Biochemist: The target is a Toprim domain-containing protein from Aneurinibacillus.

Target sequence: MIVNKVIIVEGKTDKKRLEKIIAEPVEIICTHGTLSSKKLEDIYHQAGDADIYIFVDEDSSGRKLRSQLRNEFPNAYHLYTRRSYTEIARTPYEYLAKILWDAHIEINKTVIL

Starting minibinder sequence: MDPMRDYVRRYAREQGVSEEQTAFFLLVYNFEKREHVREARERGVEDPEGFEAVMAAFEAQFMPLLDRMIARARAQ

In silico complex, binder last:
Amino acid sequence: MIVNKVIIVEGKTDKKRLEKIIAEPVEIICTHGTLSSKKLEDIYHQAGDADIYIFVDEDSSGRKLRSQLRNEFPNAYHLYTRRSYTEIARTPYEYLAKILWDAHIEINKTVIL
Amino acid sequence: MDPMRDYVRRYAREQGVSEEQTAFFLLVYNFEKREHVREARERGVEDPEGFEAVMAAFEAQFMPLLDRMIARARAQ
């Protein structure tokens, strides 16, 4: 199966929450905290020509990680949750679905209804 | 009965939006409504007149969002 979209998230909980909603082939890559040279090479290799979406938490560590990823992938798209939720893990599924839908990522509407 | 939900359903249907997509729009409506109420209560709104104003403001803010969602759904 060919994937044309890659989403970079911080952890496995984030990945699992998004996988419940997404209805098209998407590779979701976890950074697991910090970006090593090895991790960046893995992301670059896995992404290939795919569109890259950066979706990290809205706290200070997430903003720092986003800044690093923006420098490495300047053409990447950026997804944001509300500051009031702060973390993807605490973002209601309805709002995650809206974020993804707004970004032209296919969602499974019946799962969240 | 929530007249705004009936309006959303009718308007989406008139614009040719699928029933599945319309259900998603209603899910977004319900979610945004709950969040508006929660935020108002955090500001200290406690009286019925204040709550009525909060609902009116929410509905006014939701209309442009609905228009954008419909336009996006039709462009796909």

All structures and binding effects here come from computation rather than measurement.

What happens with Glu32Ala in the binder?

Structural biologist: Predicted binding is much weaker. Glu32, on the binder's second helix, forms a salt bridge with the target's Arg82. Alanine has no charge to offer, and the mutant cannot be placed reliably on the target, which suggests that this pairing helps anchor the complex.

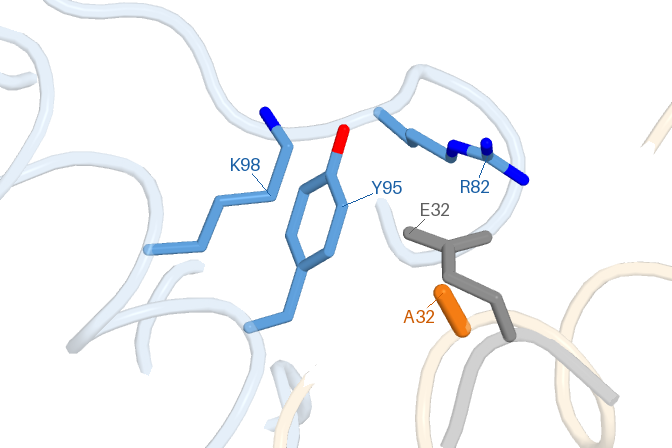
Binder change Glu32Ala, with the old side chain gray, the new one orange, and target residues Arg82, Tyr95 and Lys98 blue. Throughout, dashed lines are the polar contacts of just the one model drawn; the text counts only contacts that most of the models share.

Biochemist: What about Val17Ala?

Structural biologist: It underperforms the starting design in silico. Val17 lies in a binder loop without consistently touching the target, yet alanine leaves the binding mode uncertain. The contacts don't explain this; valine may support the binder's own fold.

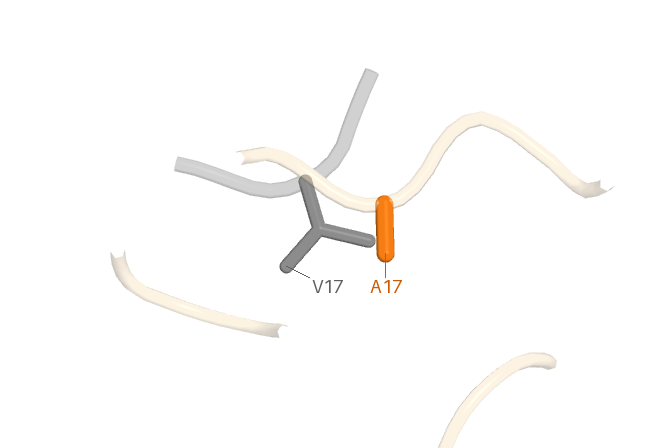
Binder change Val17Ala, with no target residue near enough to show.

Biochemist: How does Gln21Asp fare?

Structural biologist: The modelled interface improves, making this the best design so far. On the second helix, glutamine rests against the target's Trp101, whereas aspartate forms a salt bridge with the target's Lys109. Matching that positive charge probably accounts for the gain.

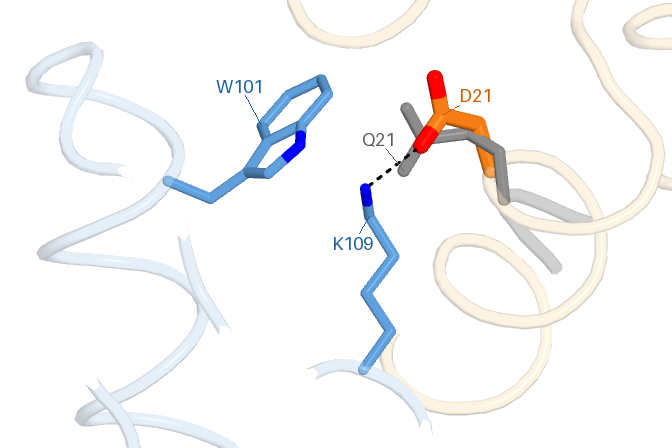
Binder change Gln21Asp beside target residues Trp101 and Lys109.

Biochemist: With Asp21 carried forward, what does Phe24Ala do?

Structural biologist: This mutant is expected to be a far weaker binder. Phe24 projects from the second helix against the target's Ala97, Trp101, Ile107 and Lys109. A methyl group presumably cannot cover this largely hydrophobic patch, and no dependable bound arrangement emerges. Phenylalanine stays.

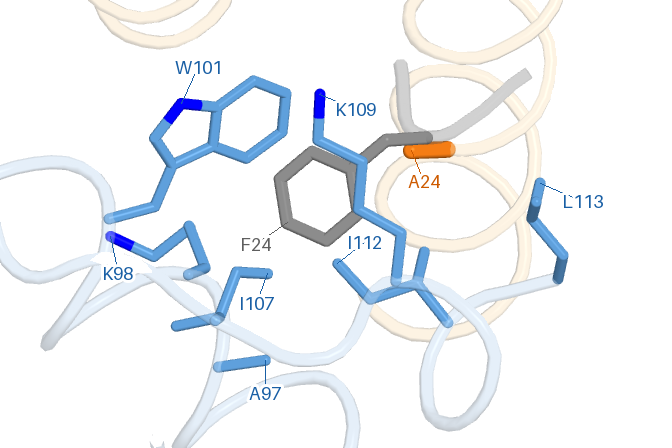
Binder change Phe24Ala among target residues Ala97, Lys98, Trp101, Ile107, Lys109, Ile112 and Leu113.

Biochemist: And Phe31Tyr, further along that helix?

Structural biologist: Predicted binding is weaker, so the change is dropped. Phenylalanine lies against the target's Pro92, Glu94 and Tyr95. Tyrosine loses Pro92 but hydrogen-bonds to the target's Arg82 and Tyr85. Binder Glu35 also gains a salt bridge to Arg82, and binder Val28 settles against target Lys98. The added polar contacts may not repay the cost of taking water away from the hydroxyl.

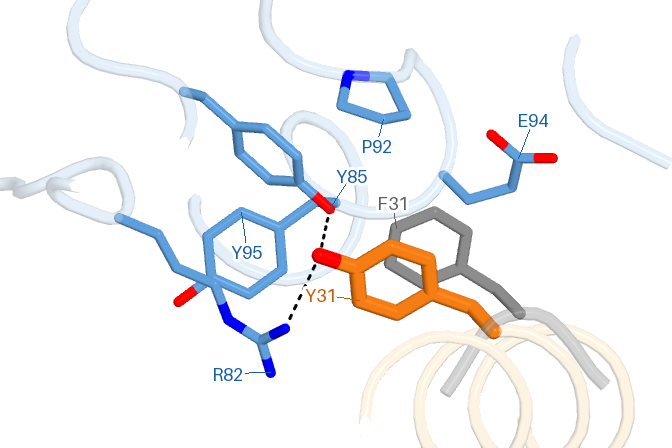
Binder change Phe31Tyr with target residues Arg82, Tyr85, Pro92, Glu94 and Tyr95.

Biochemist: What comes of Glu32Asp?

Structural biologist: The modelled interface deteriorates sharply. Aspartate keeps the negative charge but is one carbon shorter, and the binder's placement becomes unreliable. The salt bridge to the target's Arg82 seems to need glutamate's reach.

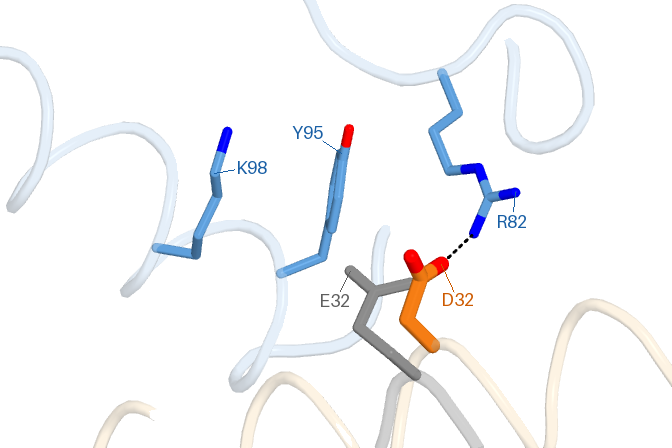
Binder change Glu32Asp near target residues Arg82, Tyr95 and Lys98.

Biochemist: And Glu32Lys?

Structural biologist: It underperforms heavily in silico. A positive side chain replaces the acidic partner of the target's Arg82, plausibly turning attraction into repulsion, and no convincing complex results. Glu32 is retained.

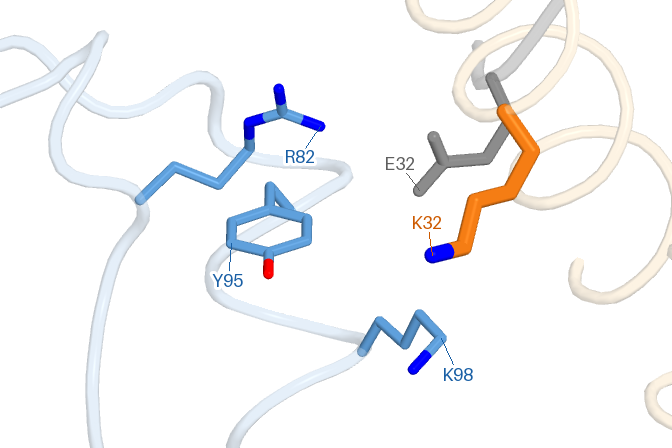
Binder change Glu32Lys near target residues Arg82, Tyr95 and Lys98.

Biochemist: What is the effect of Glu35Gln?

Structural biologist: Predicted binding is far weaker, so glutamate stays. From the second helix, Glu35 leans on the target's Tyr85 and hydrogen-bonds to it. Glutamine is similar in size, yet leaves the docking uncertain. The charge probably matters, perhaps because a carboxylate is the stronger hydrogen-bond acceptor.

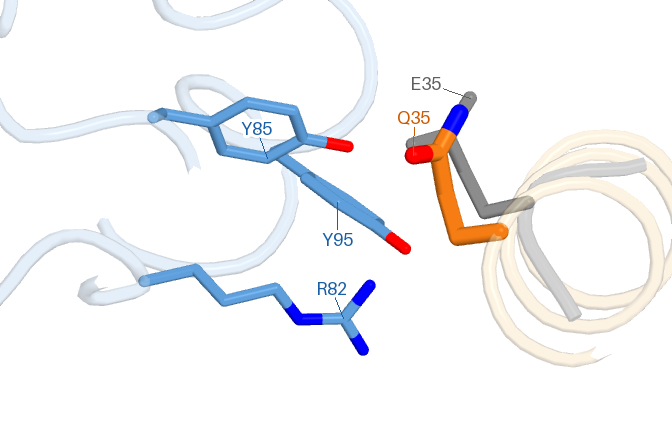
Binder change Glu35Gln with target residues Arg82, Tyr85 and Tyr95.

Biochemist: How about Val28Ile?

Structural biologist: It outperforms the best design so far in silico and is kept. Valine, in the middle of the second helix, only grazes the target's Lys98, while isoleucine sits against it. The extra carbon likely fills space beside the lysine's hydrocarbon stem.

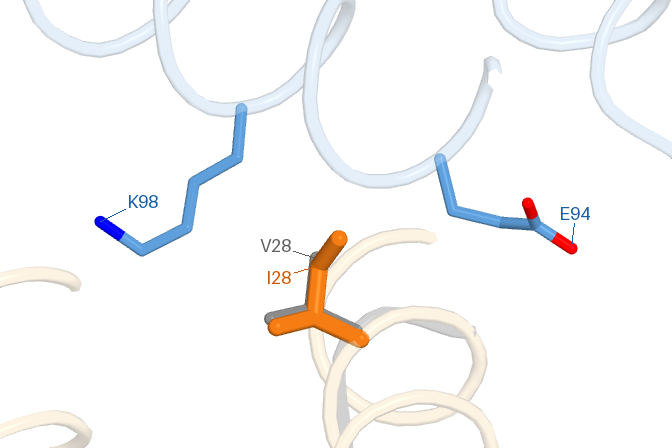
Binder change Val28Ile beside target residues Glu94 and Lys98.

Biochemist: What does Arg68Gln do on the third helix?

Structural biologist: Predicted binding is stronger, and the change is carried forward. Neither side chain holds a persistent target contact in this comparison, but neighbouring binder Met69 now meets the target's Lys98. The benefit may be indirect, through altered packing or less positive charge near that lysine.

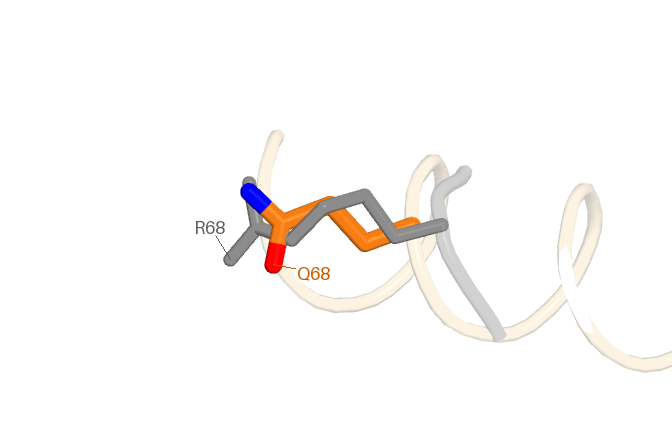
Binder change Arg68Gln, with no target residue near enough to show.

Biochemist: And Phe25Ile?

Structural biologist: The modelled interface improves, so this becomes the best design so far. Phenylalanine at this second-helix position touches the target's Trp101. Isoleucine gives that up, while binder Arg72 gains a hydrogen bond to the same tryptophan's backbone. Possibly the smaller side chain lets the third helix sit more favorably.

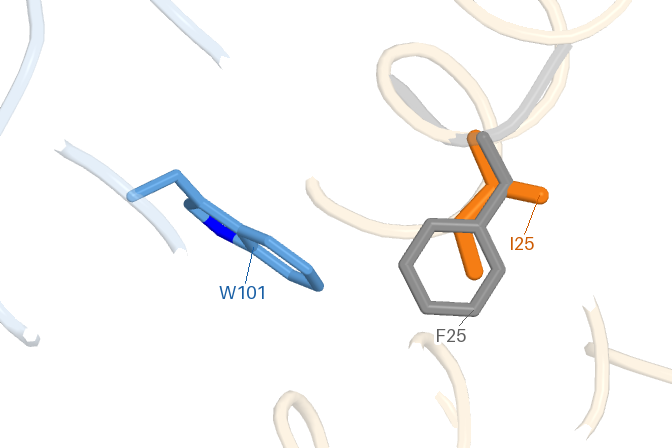
Binder change Phe25Ile beside target residue Trp101.

Biochemist: What happens with Glu52Arg?

Structural biologist: Predicted binding is essentially unchanged, and the change is not adopted. Neither residue at this third-helix position engages the target consistently, which may be why reversing the charge is tolerated.

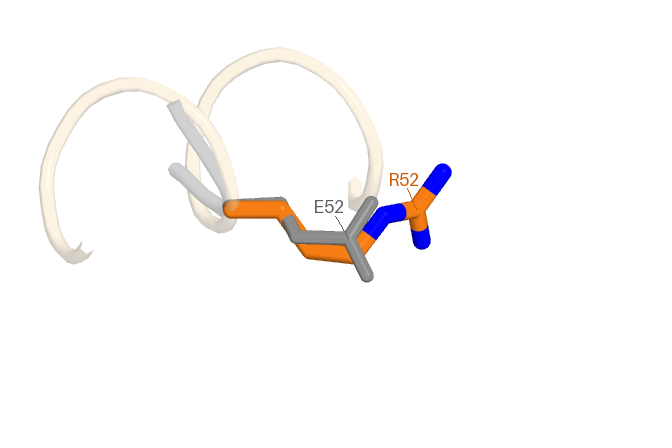
Binder change Glu52Arg, with no target residue near enough to show.

Biochemist: How does Glu32Tyr compare?

Structural biologist: It is expected to be a much weaker binder. Tyrosine touches the target's Tyr95 but forfeits the salt bridge to its Arg82, which pairs with binder Glu39 instead. Binder Phe24 and Arg72 also lose contact with target Lys98 and Asp102, respectively. Like the other replacements here, this suggests that both glutamate's charge and its length matter.

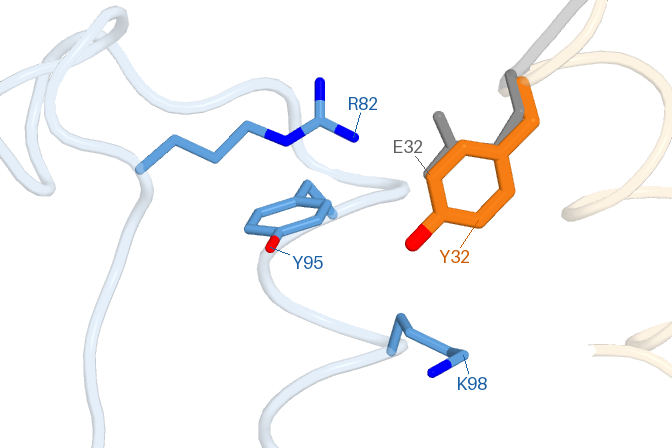
Binder change Glu32Tyr near target residues Arg82, Tyr95 and Lys98.

Biochemist: What about Phe31Val?

Structural biologist: The modelled interface deteriorates greatly. Valine still reaches the target's Glu94, but not its Pro92 or Tyr95, and binder Arg72 loses target Asp102. New contacts elsewhere, including binder Ala23 with target Leu113 and binder Glu39 with target Arg82, do not compensate. Taken with the tyrosine mutant, this points to a site suited to a large, nonpolar ring.

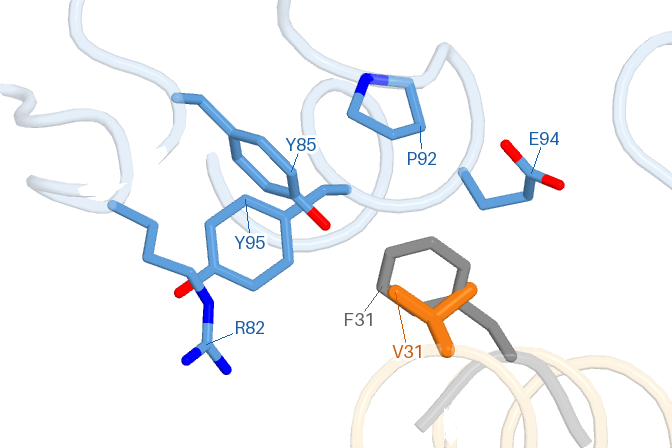
Binder change Phe31Val with target residues Arg82, Tyr85, Pro92, Glu94 and Tyr95.

Biochemist: And Asp21Tyr?

Structural biologist: In silico, it underperforms by a wide margin. In the best design so far, Asp21 hydrogen-bonds to the target's Trp101 and forms a salt bridge with its Lys109. Tyrosine merely lies against both, and binder Phe24 and Met69 lose target Lys98, although binder Ala23 gains target Leu113. Bulk appears to be a poor substitute for the charge pair, so aspartate stays.

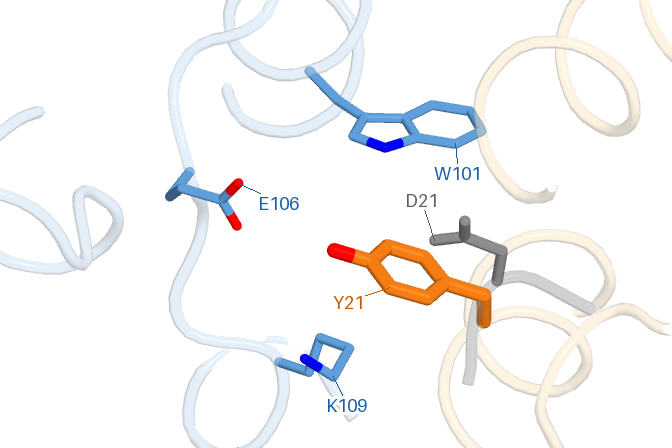
Binder change Asp21Tyr with target residues Trp101, Glu106 and Lys109.

Biochemist: What does Arg72His do?

Structural biologist: The mutant performs about equally in silico, so arginine remains. From the third helix, both residues contact the target's Trp101, Asp102 and His104 and hydrogen-bond to the Trp101 backbone. Histidine lacks arginine's hydrogen bond to His104, and binder Leu65 loses target Lys98, apparently at little cost.

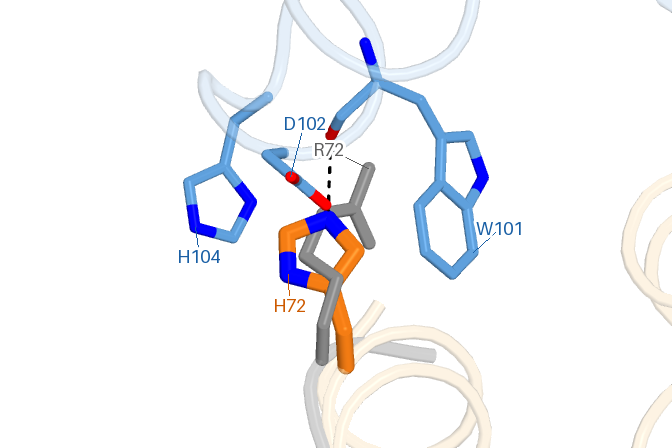
Binder change Arg72His beside target residues Trp101, Asp102 and His104.

Biochemist: How does Glu20Asn fare?

Structural biologist: The modelled interface holds about level, and the change is not kept. Glu20, early in the second helix, touches the target's Lys109. Asparagine preserves that contact and adds a hydrogen bond, perhaps offsetting the lost charge.

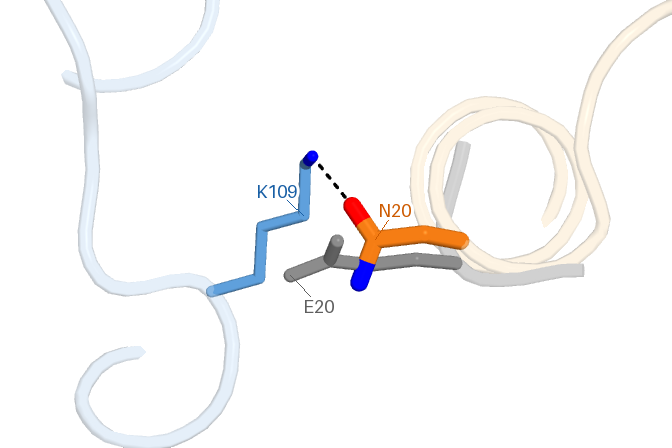
Binder change Glu20Asn beside target residue Lys109.

Biochemist: Which design is best overall?

Structural biologist: The one combining Gln21Asp, Phe25Ile, Val28Ile and Arg68Gln. Its predicted binding is much stronger than the starting design's, and its interface is modelled with confidence.

Final sequence: MDPMRDYVRRYAREQGVSEEDTAFILLIYNFEKREHVREARERGVEDPEGFEAVMAAFEAQFMPLLDQMIARARAQ

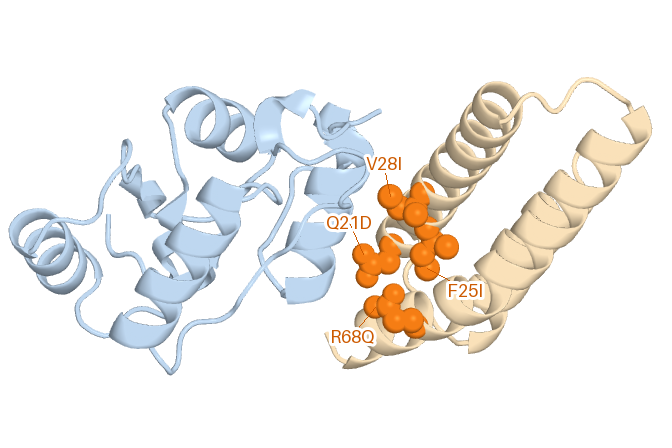
The whole final complex, with the target pale blue, the binder pale orange and side chains that differ from the start as orange spheres.

Biochemist: What does this target want from a binder?

Structural biologist: The predictions favor a hydrophobic stripe along the binder's second helix: Phe24 against the target's Trp101 patch, Ile28 against its Lys98, and Phe31 against its Pro92 and Tyr95. Acidic binder residues flank the stripe, with Asp21 meeting target Lys109, Glu32 meeting target Arg82 and Glu35 meeting target Tyr85. Binder Leu27 and Arg34 both contact target Glu94, though no mutant tests them.

On the binder's third helix, Met69 and Arg72 surround target Trp101, and histidine serves about as well at 72. Isoleucine is preferred to phenylalanine at binder position 25, and glutamine to arginine at 68. Gln68 hydrogen-bonds to target Asp102 in the final model, although that bond is not evident when the change first appears. Binder positions 20 and 52 tolerate the replacements tried.

The predictions argue against shrinking binder Phe24, Phe31 or the loop's Val17, adding a hydroxyl at 31, putting tyrosine at 21, neutralizing Glu35, or replacing Glu32, even with aspartate.